Reading a nanobody interface through its mutants

The surface our nanobody covers is a largely hydrophobic stretch of loop, together with the strands beside it, on a nickel/cobalt transporter regulator from Aurantimonadaceae. Every structure here is computed, and every statement about binding is inferred from those models, not measured.

Target sequence: MRKLAGIAGFALIASSALADTAQPATSNVNVYQYALEHPANDTSVPFLPVLGESVPAKVKIEEPQKGGRYGYFYYAGQPIIVDLATRSVVRIGQ

Starting nanobody: QVQLQESGGGLVQAGGSLRLSCAASGNISSIIGMGWYRQAPGKEREFVAAITRGGKANYADSVKGRFTISRDNAKNTVYLQMNSLKPEDTAVYYCASAFLPYWGQGTQVTVSS

Predicted structure:
């Protein structure tokens, strides 16, 4: 059994003191929005994409941005977001 | 929140059958698929079978042809009919939901030779 460590931490964002570190967005790809605009066929690979579980190697993962952290595939008509470093199903912001 | 409750596990002779049930309750409108994983002692958890809200089923190769997943929308329940059971099917079977982090507590299936 795997527990999701996805409870949002109470991170105090230092909104003013580090303006230089809050670089202007150059090209922040919202992977979920991109996936909605670029739908793919549902995967034919048999598995259940549970949050936090590994995505089988045979599943083709679409990568909206080279070198980006996230990709996606479609399951039951819905985009499922994948963390490419761990190849696991994740939830990122809407 | 969604709660998943498994039932139907037990001890069975090789070649026998069992039917597992997974009843979903709570905020179930967001569930786009449900299914089963299993974990045998000393092994990693592996996918068994899943069914989407639209009724499309898929199976791991090791169980295809022997196991059948189905759903009863009125009861928000998914069933796993397990036929021709083998000792290698012995495991704790976990119900899970697609995309969401909801898992059941697990039900033991033991297949004696």
């Amino acid at each position: 059994m795997r527990k999701l460590a996805g409870i949002a931490g109470f991170a105090l964002i230092a909104s003013s003191a580090l303006a230089d570190t809050a670089q202007p967005a150059t090209s922040n790809v919202n992977v979920y929005q991109y996936a909605l605009e670029h739908p793919a066929n549902d995967t034919s690979v048999p598995f259940l994409p549970v949050l936090g579980e590994s995505v089988p190697a045979k599943v083709k993962i679409e990568e909206p941005q080279k070198g980006g952290r996230y990709g996606y595939f479609y399951y039951a008509g819905q985009p499922i977001i994948v963390d490419l470093a761990t190849r696991s199903v994740v939830r990122i912001g809407q | 929140q969604v709660q998943l409750q498994e039932s139907g596990g037990g001890l069975v002779q090789a070649g026998g059958s069992l039917r597992l049930s997974c009843a979903a309750s709570g905020n179930i409108s967001s569930i786009i698929g449900m299914g089963w994983y299993r974990q045998a002692p000393g092994k990693e958890r592996e996918f068994v079978a899943a069914i989407t809200r639209g009724g499309k089923a898929n199976y791991a190769d090791s169980v295809k042809g022997r196991f059948t997943i189905s759903r009863d929308n009125a009861k928000n329940t998914v069933y796993l009919q397990m036929n021709s059971l083998k000792p290698e099917d012995t495991a704790v079977y976990y119900c899970a939901s697609a995309f969401l982090p909801y898992w059941g507590q697990g039900t033991q299936v033991t297949v004696s030779s």

Residues are numbered sequentially along each chain, not by an antibody scheme. At the start, the binder's framework residues Y37, F47 and W103 lie along the target loop from P46 to E53, and its R45 forms a salt bridge with that E53. CDR1 and CDR2 reach toward target Y75, A76 and Q78, while CDR3 meets target L48, P49 and L51. Each mutant is made from the template, meaning the best design so far, and is compared with it. Mutated positions always belong to the binder.

What happens with G to N at position 33, in CDR1?

Prediction: Computed binding goes down sharply. G33 only grazes target L48 and Y75, and with asparagine the model finds no reliable way to dock the binder. A polar amide may be hard to fit against these mostly nonpolar side chains. The starting design remains the template.

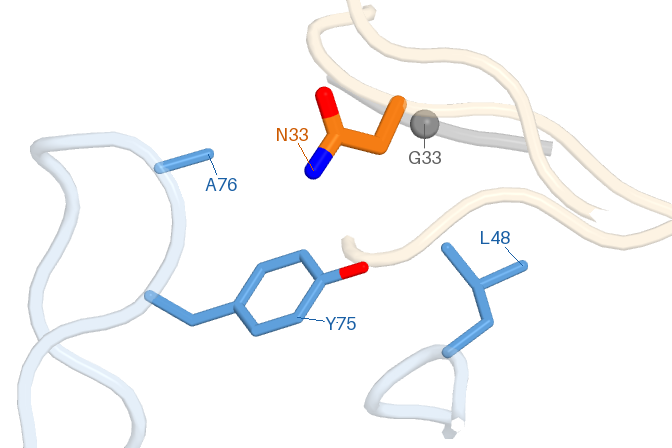
G to N at position 33 near target L48, Y75 and A76, with the old side chain gray, the new one orange and target residues blue. Dashes in these pictures mark polar contacts in a single prediction; the text goes by what most predictions agree on, which may be fewer bonds.

How about L to A at position 100, in CDR3?

Prediction: The mutant is predicted to bind more tightly. Alanine brushes target V50, L51 and R91, just as leucine does. The gains lie elsewhere: binder N58 hydrogen-bonds to the backbone of target F47, and binder F99 reaches target Q94. Shedding bulk that does little may let the binder settle better. This mutant becomes the template.

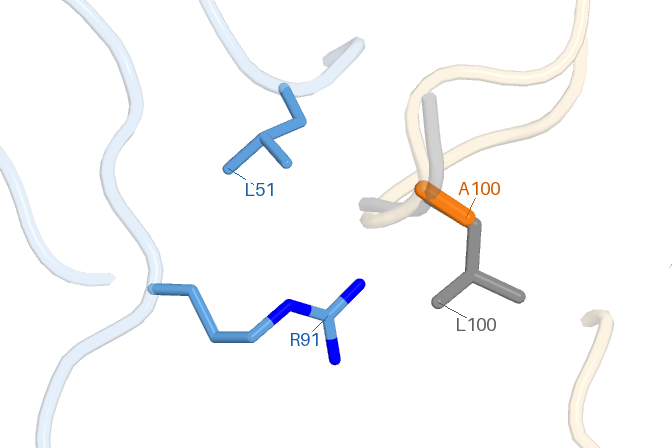
L to A at position 100, with target L51 and R91.

What does A to F at position 98, also in CDR3, do?

Prediction: This mutant is expected to bind far more weakly. A98 nestles against target L48, P49 and Y75, whereas the phenylalanine version has no dependable docked structure. A methyl group probably fills the available space already. The template keeps A98.

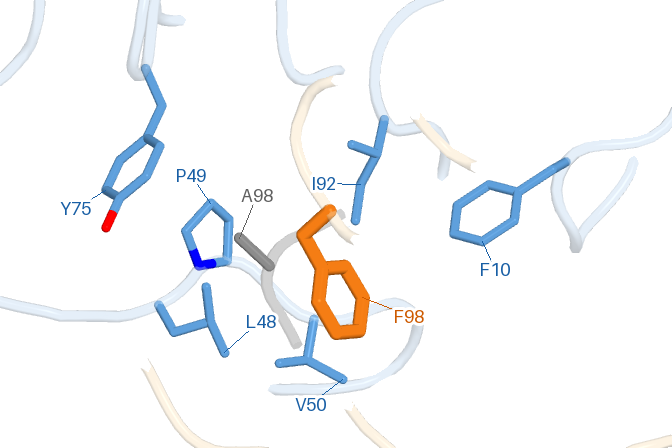
A to F at position 98, with target residues including L48, P49 and Y75.

Does A to G at position 96, at the base of CDR3, make a difference?

Prediction: Computed binding falls steeply, so A96 stays. Alanine makes only light contact with target L48 and V50, yet with glycine the binder's placement becomes uncertain. Such faint contacts hardly explain the loss, though glycine may loosen the backbone that supports the loop.

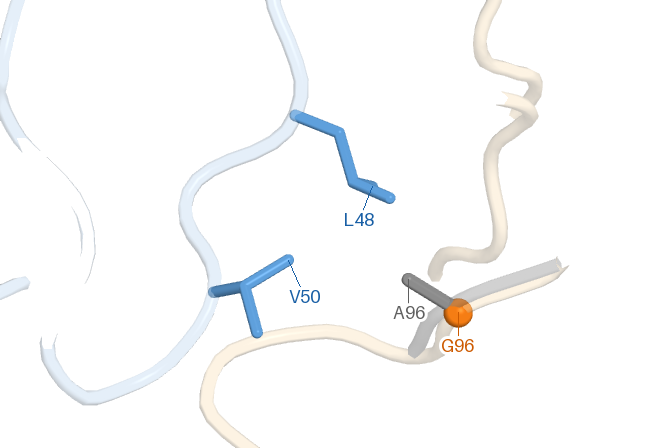
A to G at position 96, overlaid on the template's pose beside target L48 and V50.

What follows from P to L at position 101, in CDR3?

Prediction: Much weaker binding is predicted, and the mutation is dropped. P101 rests against target L51, but the leucine mutant yields no trustworthy complex. Hydrophobicity alone seems insufficient here, and proline's restraint on the backbone may be missed.

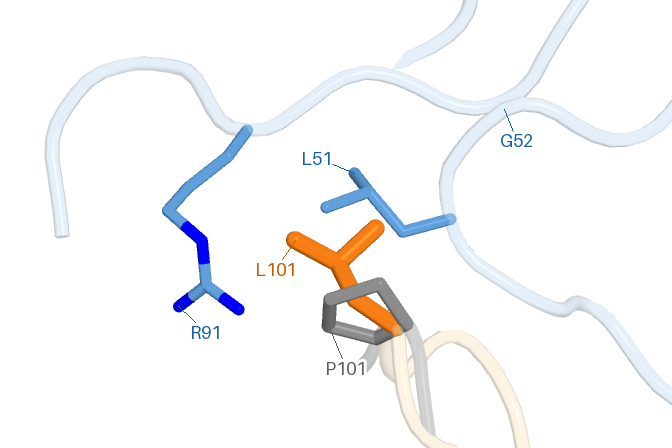
P to L at position 101, overlaid on the template's pose beside target L51, G52 and R91.

How does I to Y at position 32, in CDR1, fare?

Prediction: It is predicted to bind more weakly. Isoleucine lies against target Y75 and Q78. Tyrosine keeps Q78 but trades Y75 for A76, and binder F99 loses target Q94. The long ring seems to fit this spot less well than a compact, branched side chain. I32 is retained.

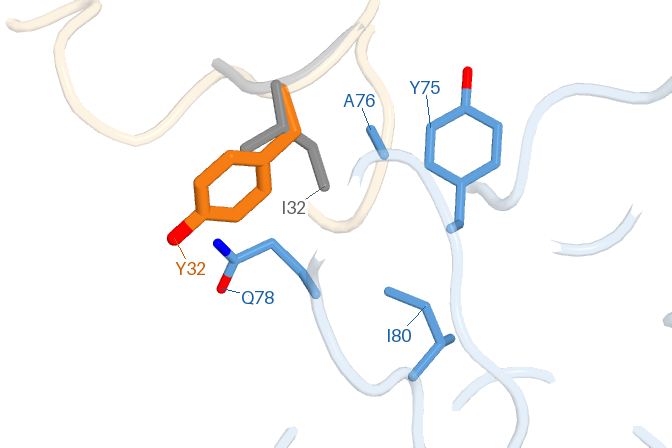
I to Y at position 32, with target Y75, A76, Q78 and I80.

What if G to A at position 33 is combined with Y to F at position 59, in CDR2?

Prediction: Computed binding goes up, and both mutations enter the template. As before, position 33 skims target L48 and Y75, and position 59 skims target P46. The backbone of binder F99 gains a hydrogen bond to target R91, while binder I32 and A98 lose their close contact with target Y75. Alanine may steady CDR1, but neither mutation is tested alone, so the credit cannot be divided.

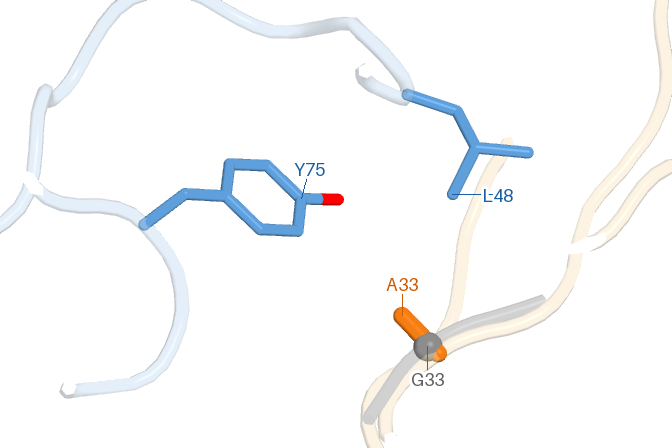
G to A at position 33, with target L48 and Y75.

And T to S at position 52, in CDR2, together with A to S at position 96?

Prediction: The pair is expected to bind much more weakly and is discarded. T52 leans on target A76, whereas serine, lacking the methyl group, makes no lasting contact. S96 still grazes target L48 and V50, but places a hydroxyl near their hydrocarbon side chains. Either mutation, or both, could be responsible.

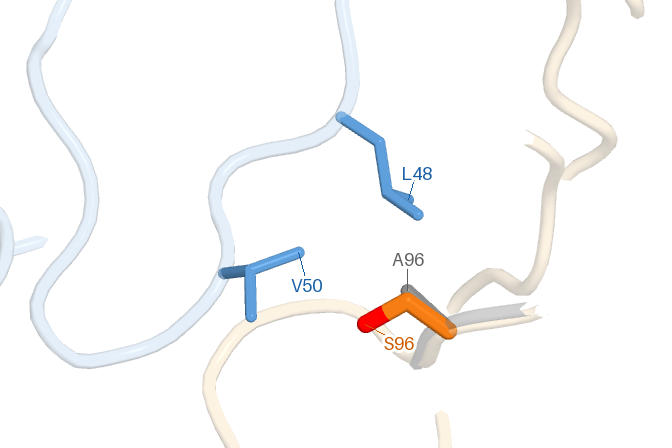
A to S at position 96, with the template overlaid on the mutant's pose near target L48 and V50.

What comes of A to S at position 33 with G to Y at position 35, both in CDR1?

Prediction: There is a large drop in computed binding, and the template stands. A33 and G35 both sit lightly against target L48, with A33 also near target Y75. The mutant cannot be docked with confidence. A tyrosine ring could crowd L48, although the serine's effect cannot be separated from it.

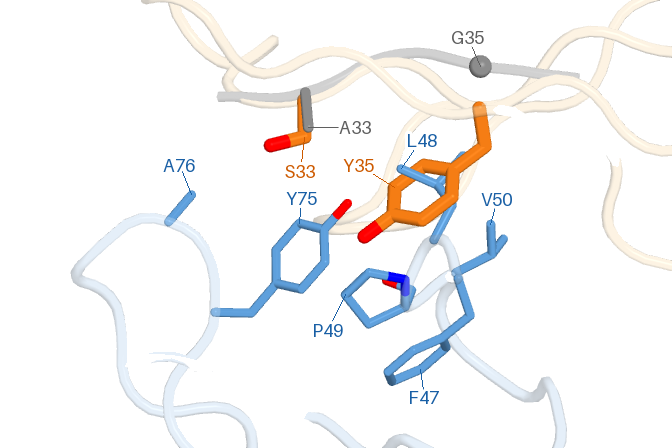
A to S at position 33 and G to Y at position 35, overlaid on the template's pose with target residues including L48 and Y75.

Where does P to R at position 101 lead?

Prediction: Computed binding goes down, so proline stays. Arginine preserves the contact with target L51, and binder A33 moves against target Y75, but binder F99 loses its backbone hydrogen bond to target R91. A flexible, charged side chain may offer this hydrophobic spot too little in exchange for proline's rigidity.

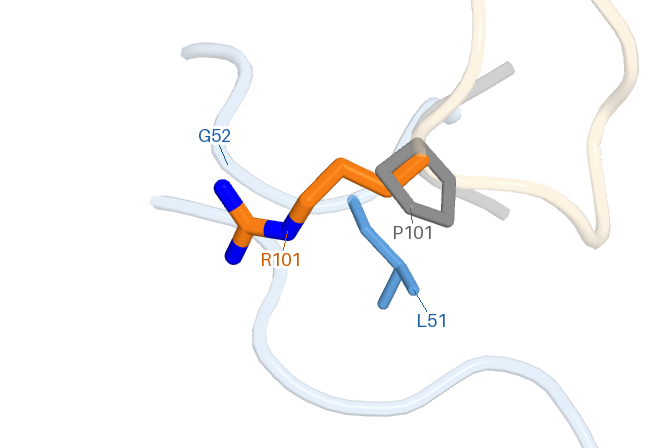
P to R at position 101, with target L51 and G52.

How does A to F at position 98 behave now that the template carries A33 and F59?

Prediction: Once more, the mutant is predicted to bind far more weakly and is set aside. A98 now lies against target L48 and P49 without Y75, but phenylalanine still gives no credible complex. Losing the Y75 contact apparently leaves no room for a ring.

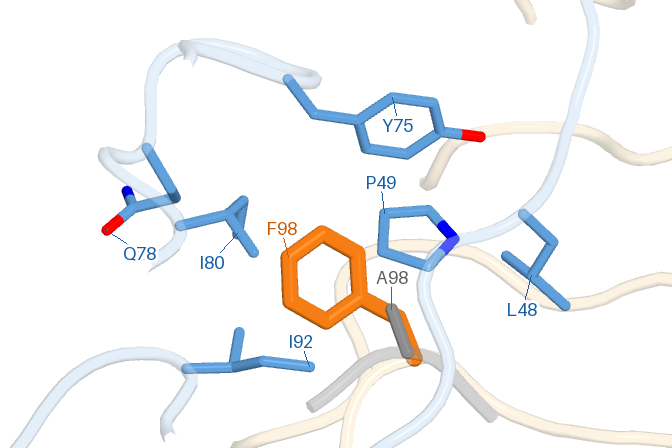
A to F at position 98, with target residues including L48, P49, Y75 and I80.

What about P to Y at position 101?

Prediction: Tighter binding is predicted, and this mutant takes over as the template. Where proline meets only target L51, tyrosine spreads across target P49, V50, L51 and V89. Binder I32 also gains target Y75 and A76, and binder A33 gains Y75, although binder F99 gives up its backbone hydrogen bonds to target P49 and R91. A broad, flat ring seems to cover this patch in a way that leucine and arginine cannot, outweighing those losses.

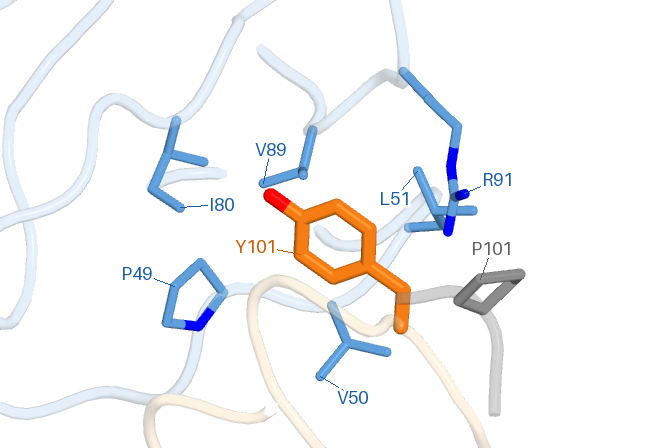
P to Y at position 101, with the previous binder overlaid on the mutant's pose near target P49, V50, L51 and V89.

What is the effect of A to V at position 33?

Prediction: Computed binding drops a long way, and A33 is kept. Alanine now sits snugly against target Y75, while valine leaves the docking unresolved. Since nonpolar valine fares as poorly as asparagine, size is the likelier limit here than polarity.

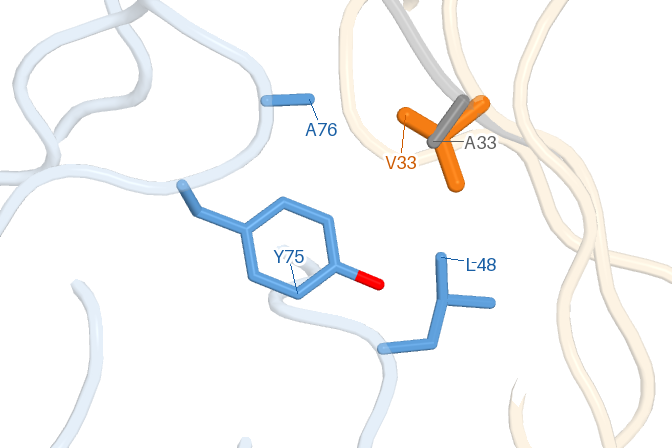
A to V at position 33, with target L48, Y75 and A76.

How does the complex respond to N to G at position 58, in CDR2?

Prediction: The mutant is expected to bind much more weakly. Asparagine presses against target P46 and hydrogen-bonds to the backbone of target F47, whereas glycine merely brushes target V45 and P46. Farther off, binder A96 loses target V50, and binder F99 loses target Y32 and Q94. The amide appears to anchor this end of the interface, and it stays.

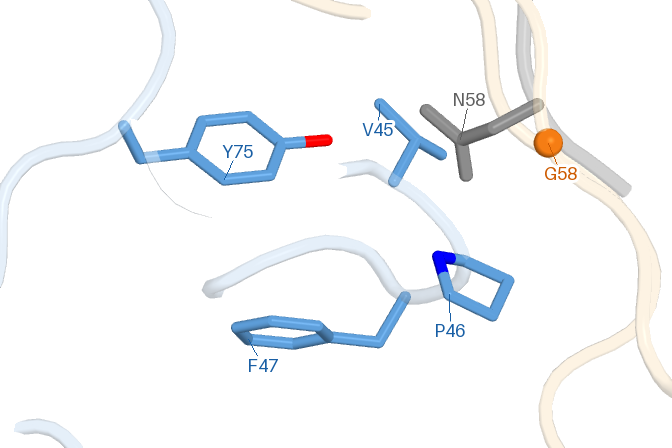
N to G at position 58, with target V45, P46 and F47.

With Y101 in the template, what does A to F at position 98 give?

Prediction: Computed binding again goes down greatly. Alanine still fits against target L48 and P49, and phenylalanine again prevents a reliable placement. The same result on different templates points to a local lack of space. The template is unchanged.

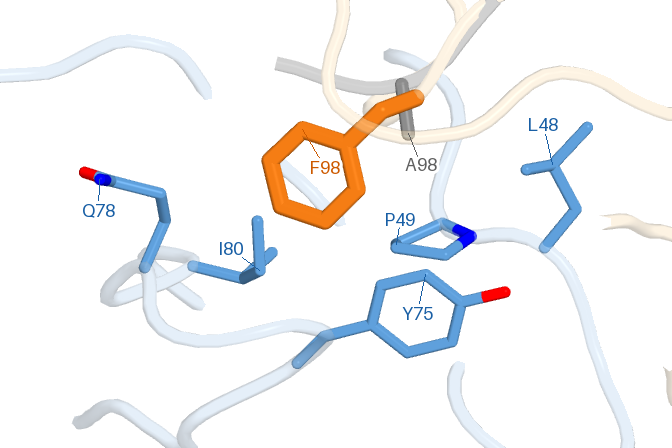
A to F at position 98, overlaid on the template's pose with target L48, P49, Y75, Q78 and I80.

What happens with T to I at position 52?

Prediction: It is predicted to bind more weakly, so T52 remains. Isoleucine adds target Y75 to threonine's contact with target A76. However, binder I32 loses Y75, and binder F99 loses target Y32 and Q94. The larger side chain may win its contact by nudging the other loops out of place.

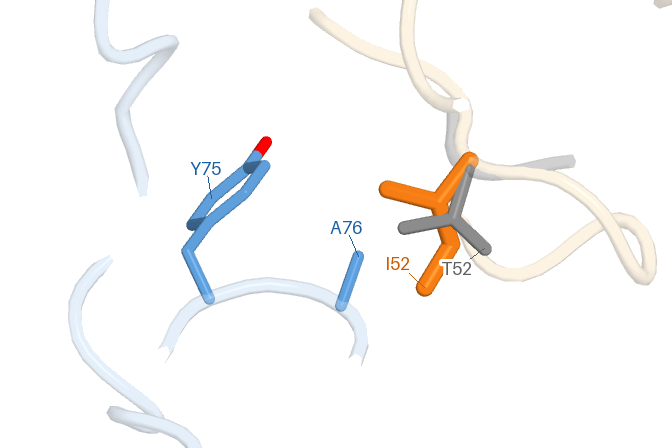
T to I at position 52, with target Y75 and A76.

How does I to L at position 32 compare?

Prediction: Computed binding goes down, and isoleucine is kept. I32 touches target Y75, A76 and Q78, but leucine holds only Q78, and binder F99 loses target Q94. These side chains are isomers, so shape is the likely cause: isoleucine branches closer to the backbone than leucine or tyrosine does.

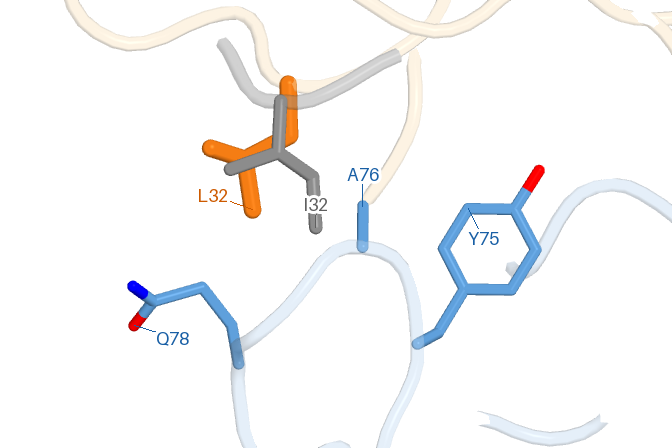
I to L at position 32, with target Y75, A76 and Q78.

What does S to L at position 97, in CDR3, bring?

Prediction: Weaker binding is predicted, and S97 stays. Serine grazes target P49 and V50, and leucine just as lightly meets target L48 and V50. Binder F99 and A100 gain backbone hydrogen bonds with target P49 and L51, respectively. But binder I32 loses target Y75 and A76, and binder Y37 loses target E53. The binder seems to shift, paying for those bonds with lost packing.

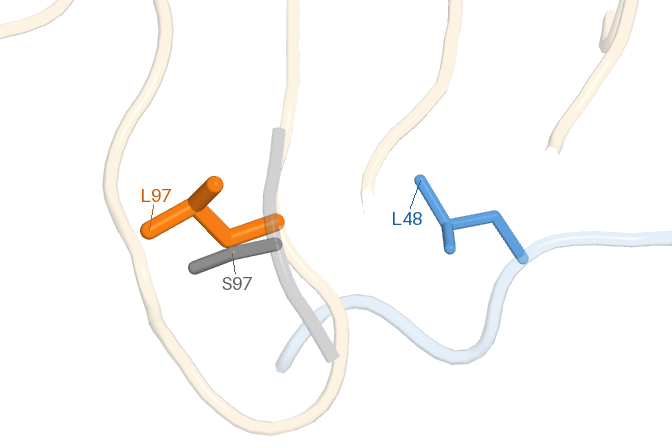
S to L at position 97, with target L48.

The best design overall carries L to A at position 100, G to A at position 33, Y to F at position 59 and P to Y at position 101. It is predicted to bind far more tightly than the starting nanobody, and its interface is modelled with confidence.

Final nanobody: QVQLQESGGGLVQAGGSLRLSCAASGNISSIIAMGWYRQAPGKEREFVAAITRGGKANFADSVKGRFTISRDNAKNTVYLQMNSLKPEDTAVYYCASAFAYYWGQGTQVTVSS

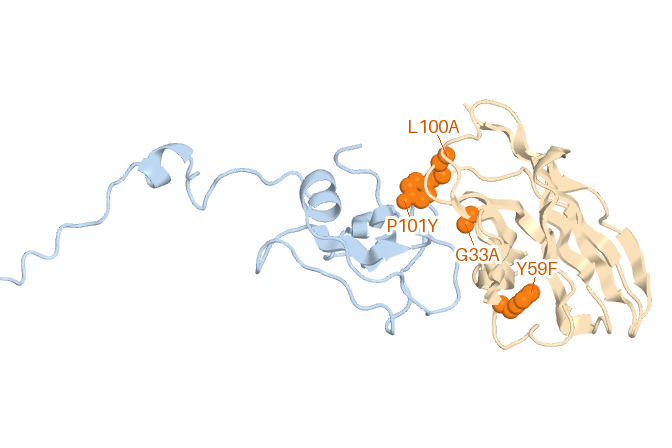
The whole final complex, with the target pale blue, the binder pale orange and side chains that differ from the start as orange spheres.

For this target, the predictions favor close coverage of the loop from P46 to E53. Binder Y37, F47 and W103 supply aromatic surface, Y37 also hydrogen-bonds to the backbone of target L48, and binder R45 pairs with target E53, though none of these is tested by mutation. At one end of that loop, the models prefer asparagine at binder position 58, bonding to the target's backbone. Farther along, they prefer tyrosine at 101, lying across target P49, V50, L51 and V89.

Near target Y75, A76 and Q78, the predictions favor isoleucine at binder position 32 and threonine at 52, with binder F99 reaching target Y32, Q78 and Q94. Small side chains suit the remaining sites: alanine at 33, 96, 98 and 100, and serine at 97. The changes to avoid are added bulk at 33, 97 or 98, glycine at 58 or 96, and leucine or arginine at 101. In these models, a new contact can cost more than it earns when the rest of the binder has to move to make it.